# Tuning a nanobody against an Actinomycetospora hydrolase

A glutamate sits on a helix near the end of the target, its acidic side chain next to a largely hydrophobic strand. The target is an alpha/beta fold hydrolase from Actinomycetospora, and the binder is a nanobody, numbered sequentially rather than by an antibody scheme. All structures and binding outcomes here are computed, not measured.

Target: MLAHSRSGNGEPLILVHGITHRRQGWDTVTPYLEPEHEVIAVDLPGHGESQDVAADFDGSISYLVDAVEELARDLGLERWHVAGNSLGGLIALELAARGGVSSATALSPGGFWSPVGRLWARTVLGGASALLKRMSPEQLDRALASSAGRAALTGLIVAHPGRQDPAVLAADLQGLARPRDGFATMLAALDRWTVPRRSDVPTMVAWGNRDYLLPRAQIRRLRTVLPDAHVVVLPGCGHIPMADDPALVAEVILGNARLARR

Starting binder: QVQLQESGGGLVQAGGSLRLSCAASGSTDLITDMGWYRQAPGKEREFVAGIRSVGIINYADSVKGRFTISRDNDTVYLQMNSLKPEDTAVYYCAARVIYFEGEYEDHIYWGQGTQVTVSS

Predicted structure:
């Protein structure tokens, strides 16, 4: 069973993090969701406190989607909502395409890139990992202690690095600094990621206007591929909008989930 | 297309109270904030109070402790106590939305305004 946190009351809502991240990335959003939902934040295989990916893991999205569905079944969930960021956003959209969820919200989902955009994302993630691997914990703490250091290390992924808690950022960056088995396989597999072309449930895609890892221009392809999805641009948010405006992220997730309640 | 209908304005003596209300209707767009602005004669429109759909509340310093904002679904209320002559203004309901399929910044819808006059 995937590692997860559970809190709140109401219809189940599973929250899915992005590549190299962890379930605690939702901590700032979760309190806003708890009055209406049983909130379940999960660690994907090879992330956080969950088990490593299988030895034959090939970087496929379907492997990760299957793991989230299995968790939902193991928890006895029959009707549930999903929201995800980046990799987790694509997983949320795939779950919607399978028809097993009541609504799906994707925050800056992966997979809608041009070939140049894909190379950019791979290069930034790989380069950030290579840099962070060379830093001691003390060096990382010192770099994150200042607004300038936070901007240098996280400015491509958050819009407001100066507002971030240095200890939280240090914990969040461990997935890049000490990558687990499967990270390199996922980066190599970006070329093979597919995206769903259908959703029969309320589907929301929200994109930060300051996302410099997956630029919002990718919305153009997303609208061609998923014309029935609702799309919104999040002002003042980067690639991880949960870090920049958690209240706004919660409002988007709640608004979309309410469309499914008829 | 969000439409905002204010009510509750009027004439009151200094020290008195009024309660404004504003009902939003129309579009399925996401309303993230509702609130109140005011414009006194010869002055720029200024923020008074706002409330987010997740319950976060903000007040202008000039009204803290005297005004209370609350929200019930798509209706927002402003309880104004201990009114002063300088509170005399047209009060506008405002709603900030994020349009579906928009690549824009936020859009703000405005009500028609309701006059509040505080006599000395």

That glutamate is target E251, which initially meets binder T32, R52, S53 and V54, with the like-charged D33 close by. The binder's CDR3 reaches the strand at target H230 and V232.

## Step 1: L30V and S53R

Introducing L30V and S53R sharply lowers predicted affinity. In the starting design, L30 in CDR1 touches target V252, and S53 in CDR2 hydrogen-bonds to target E251. The variant has no reliable placement. Arginine could pair with glutamate, but may be too long to replace a close serine contact.

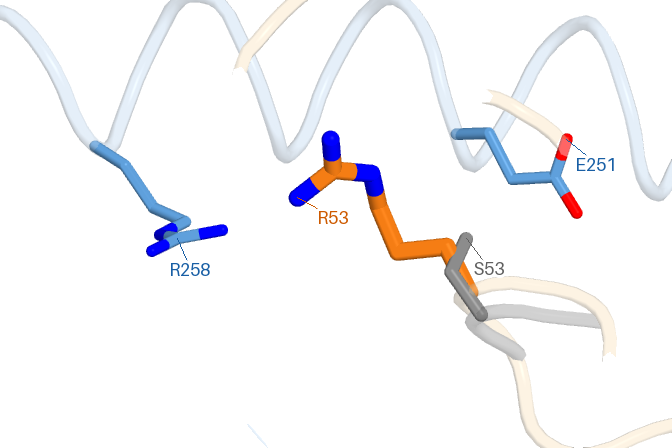
S53R near target E251 and R258, with the old side chain gray, the new one orange and target residues blue. Throughout, dashed lines are the polar contacts of just the one model drawn; a bond that most other predictions lack is treated as absent in the text.

## Step 2: T32R and V54M

Were the binder to take on T32R and V54M, the expected result would be a large loss of binding. Binder T32 rests against E251, while V54 nestles among target Y32, A247 and E251. Both replacements are longer and might crowd the helix, though the docking is too uncertain to tell.

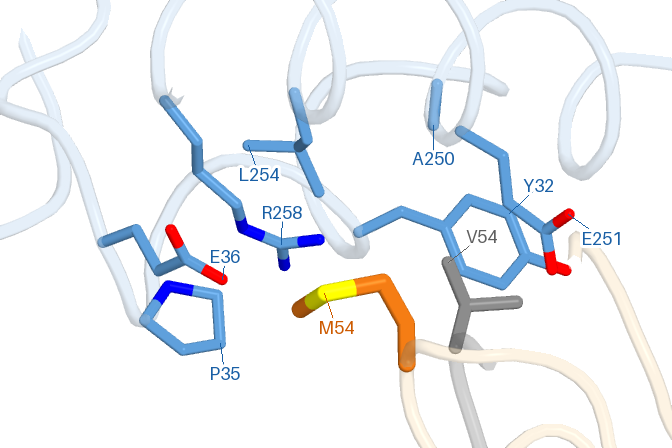
V54M among target Y32, A250, E251 and L254.

## Step 3: V54T and Y99F

With V54T and Y99F, predicted affinity is far lower than for the best design so far. Threonine puts a hydroxyl into V54's largely nonpolar niche, while Y99 in CDR3 only grazes target V231 and V232. No dependable complex emerges to separate their effects.

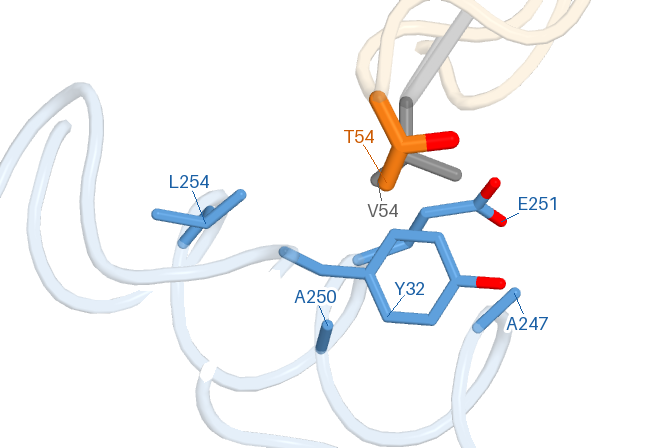
V54T beside target Y32, A247 and E251.

## Step 4: S53F, V54T and Y104D

If S53F, V54T and Y104D are made, the binder is expected to bind much worse. Phenylalanine lacks the hydroxyl S53 offers E251, V54's niche again receives a polar group, and a charge replaces the CDR3 ring that brushes target V233. Any could contribute, and the variant's position is unresolved.

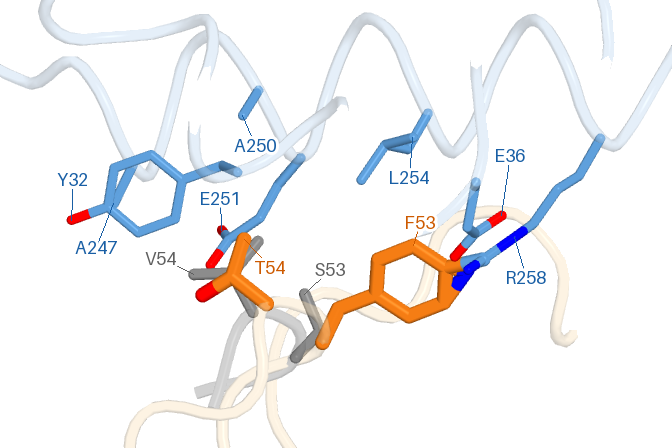
V54T and S53F near target Y32, E251 and R258.

## Step 5: T32N and F100Y

The T32N, F100Y variant behaves as a weaker binder in the model. N32 still touches E251. F100 in CDR3 lies against target M204 and H230, but tyrosine keeps only H230, and binder I98 loses target L248. The added hydroxyl may sit poorly beside methionine.

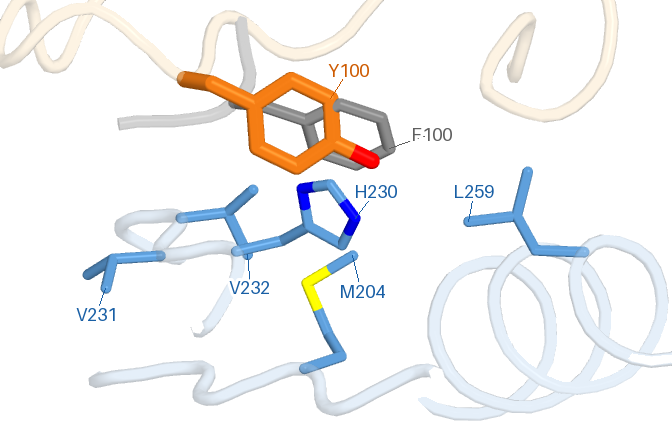
F100Y near target M204, H230 and V232.

## Step 6: L30E, R52L and G102F

Modelled with the target, the L30E, R52L, G102F variant appears far weaker and has no trustworthy orientation. Leucine cannot make R52's salt bridges to target D245 and E251. L30E brings charge to a hydrophobic contact, and G102F adds bulk where CDR3 skims target R223, V231 and V232.

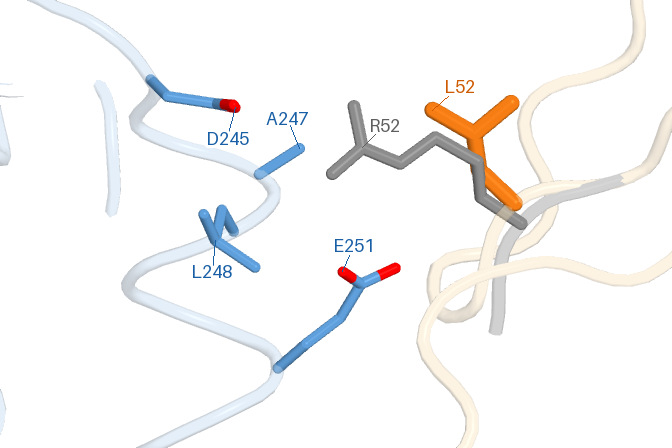
R52L, laid onto the earlier design's pose, near target D245, A247 and E251.

## Step 7: V54I and F100L

Introducing V54I and F100L lowers computed affinity. I54 keeps valine's neighbors, but L100 gives up M204 and H230 and merely brushes V231. S53's hydrogen bonding to E251 and the R52 bridge to D245 also disappear, so even conservative substitutions seem able to unsettle nearby polar contacts.

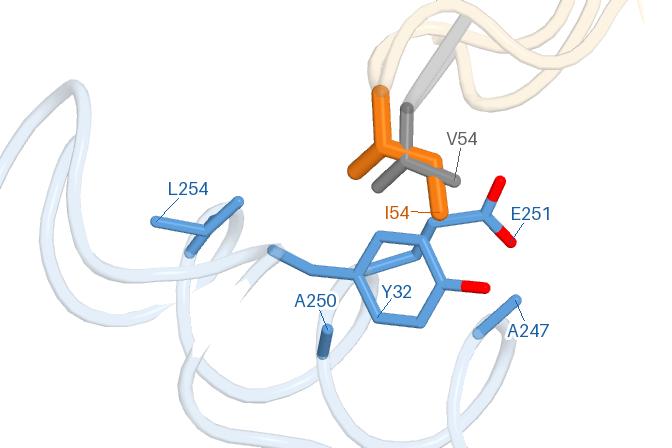
V54I among target Y32, A247 and E251.

## Step 8: S53G, Y99N and Y104W

Adopting S53G, Y99N and Y104W would bring a predicted loss of binding. Glycine removes the hydroxyl facing E251, and the other substitutions alter marginal contacts with the strand. Without a convincing complex, the cause stays open. The starting binder remains the best design so far.

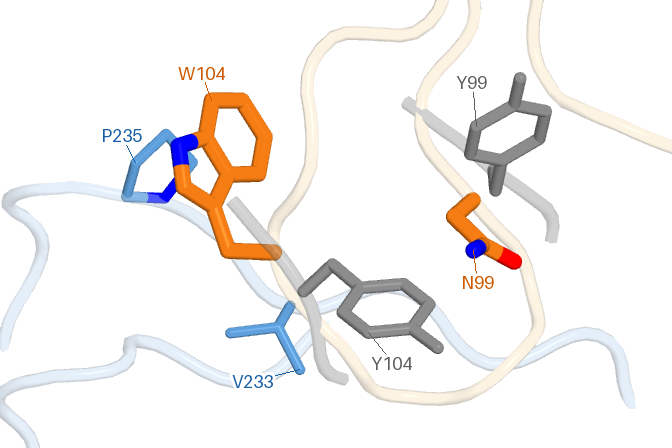
Y104W and Y99N near target V233 and P235.

## Step 9: T32I and Y99A

With T32I and Y99A, predicted affinity is higher. I32 still touches E251 and A99 only grazes the strand, but the binder shifts. In CDR1, D29 gains target L259 and a salt bridge to R262, and L30 reaches M204. The repulsion between D33 and E251 goes, as do the R52 bridge to D245 and S53's backbone hydrogen bond.

The new seating may explain the gain, though neither substitution is tested alone. Both carry forward.

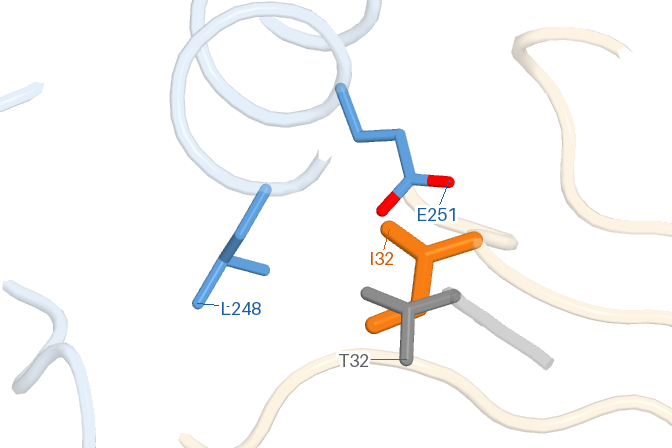
T32I beside target L248 and E251.

## Step 10: L30A, I56L and E101D

If L30A, I56L and E101D are made, the binder should bind much worse, according to the model, which cannot place it reliably. Alanine shortens L30's reach toward target M204 and G255, and I56L reshapes CDR2's contact with target Y32. E101 in CDR3 lies along target I219, V231 and V233, bonds backbone to backbone with V231 and forms a salt bridge with R223. Aspartate keeps the charge but may fall short.

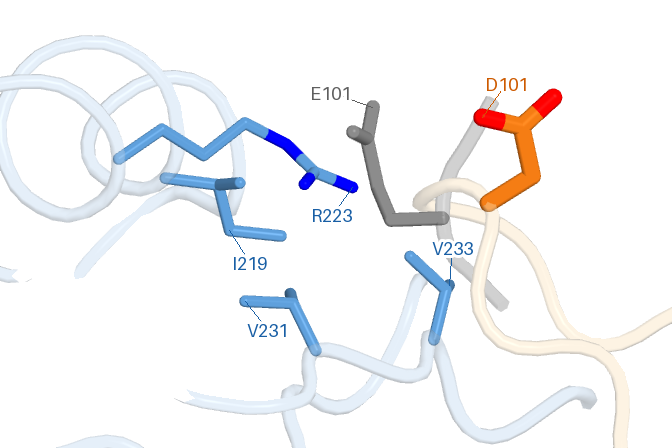
E101D near target I219, R223, V231 and V233.

## Step 11: R52Q and E101Y

The R52Q, E101Y variant behaves as a far poorer binder in the calculation. Q52 hardly reaches E251. Y101 preserves the packing and the backbone bond to V231, but loses the salt bridge and hydrogen bond to R223. Removing both charge pairs together plausibly explains the drop.

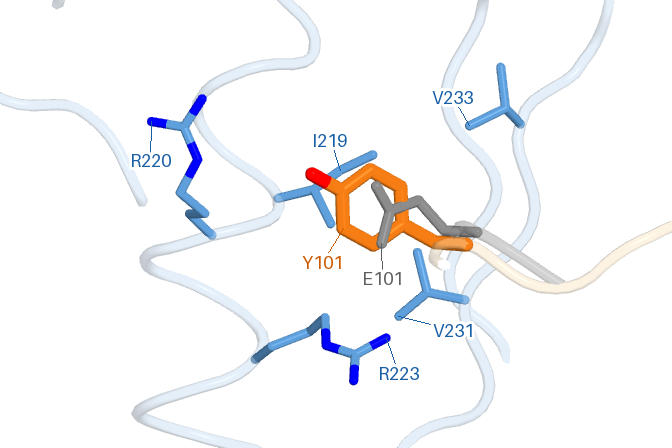
E101Y beside target I219, R223, V231 and V233.

## Step 12: V97L and I98P

In the modelled complex, the V97L, I98P variant appears much stronger than the best design so far. Position 97 makes no lasting target contact either way, and P98 touches V232 as isoleucine does. Nearby, A99 gains a backbone hydrogen bond with V233 and L30 reaches L259, although E101 loses its bridge to R223.

Proline restricts the backbone and may hold CDR3 in register with the strand, but L97 could contribute too. Both are kept.

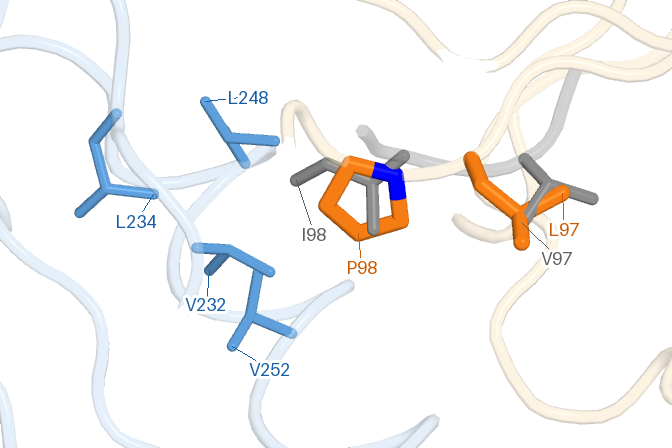
I98P and V97L near target V232, L248 and V252.

## Step 13: D29E, A99L and H107N

Introducing D29E, A99L and H107N raises predicted affinity. By now D29 rests against target R258 and L259, and the longer glutamate keeps these while forming a salt bridge with R262. L99 retains the backbone bond to V233 and adds hydrophobic contact there. Position 107 in CDR3 has no stable target contact before or after. All three carry forward.

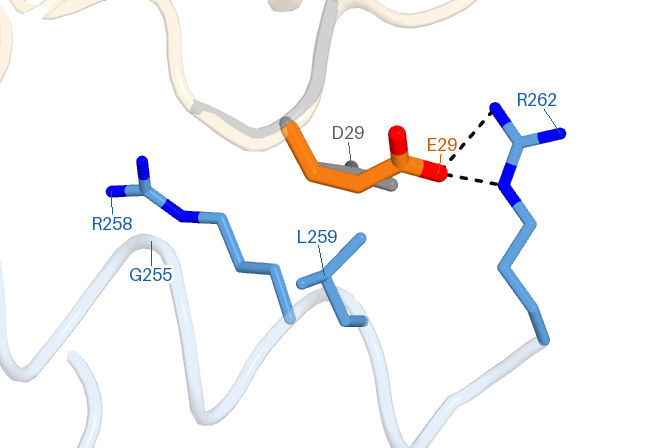
D29E near target R258, L259 and R262.

## Step 14: P98L and E101N

Were the binder to take on P98L and E101N, a large loss of binding would be expected. L98 trades V232 for V252, and N101 lets go of the target, including its backbone bond to V231. L99's backbone bond goes too, as do F100's contact with V232 and L30's with M204. Y104 picks up target P235 and L248, but CDR3 seems to have slipped off the strand.

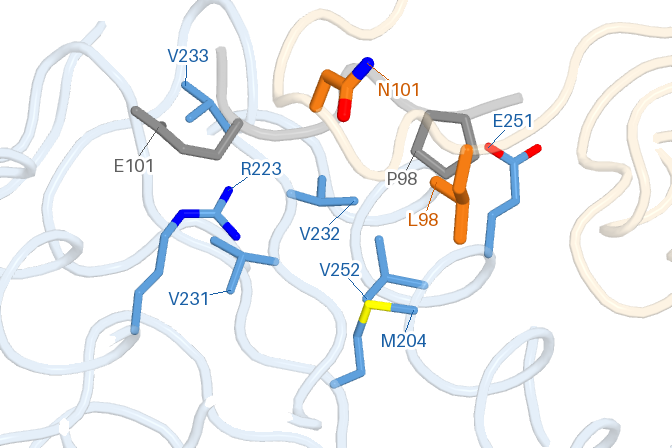
E101N and P98L near target V231, V232, V233 and V252.

## Step 15: L30V and P98R

With L30V and P98R, computed affinity is far lower. V30 keeps G255 but loses M204 and L259, while R98 still touches V232. The binder shifts, Y104 gains P235, and E29 leaves R258 and L259. L99's backbone bond breaks again, consistent with proline supporting it.

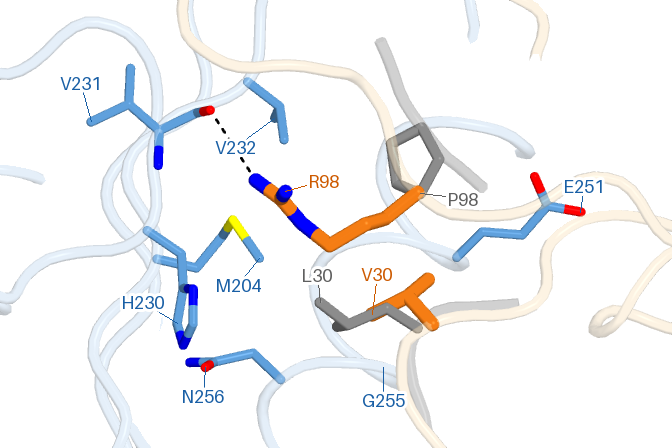
L30V and P98R near target M204, V232 and G255.

## What this target wants

The best design overall comes from step 13 and carries D29E, T32I, V97L, I98P, Y99L and H107N. Its interface is confidently modelled, and it is predicted to bind far better than the start.

Final binder: QVQLQESGGGLVQAGGSLRLSCAASGSTELIIDMGWYRQAPGKEREFVAGIRSVGIINYADSVKGRFTISRDNDTVYLQMNSLKPEDTAVYYCAARLPLFEGEYEDNIYWGQGTQVTVSS

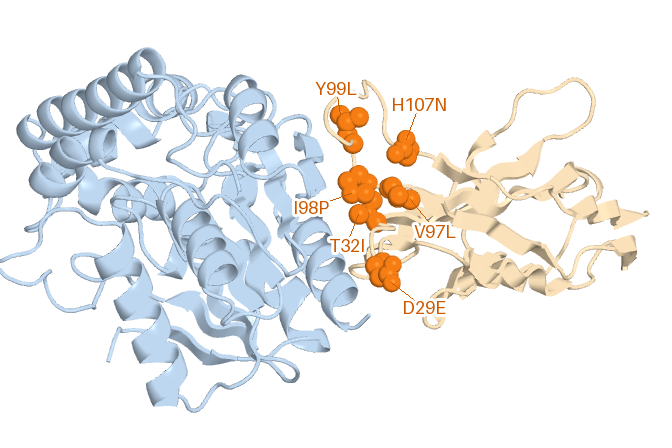
The final complex, with the target pale blue, the binder pale orange and side chains that differ from the start as orange spheres.

The predictions favor a CDR3 laid along the target strand, with the backbones of L99 and E101 hydrogen-bonded to V233 and V231. Proline at 98 and phenylalanine at 100 cover V232, leucine at 99 meets V233, and glutamate at 101 extends to I219.

In CDR1, they favor a long acid at 29 facing R262, leucine at 30 spanning M204, G255 and L259, and isoleucine at 32 against E251. In CDR2, R52 supplies E251's countercharge, serine stays at 53, and the compact hydrophobes V54 and I56 meet target Y32.

Because substitutions always come in groups, the cautions are tentative. The predictions argue against shortening or charging L30, neutralizing R52, and replacing S53, V54, P98, F100 or E101, even where a similar side chain is available.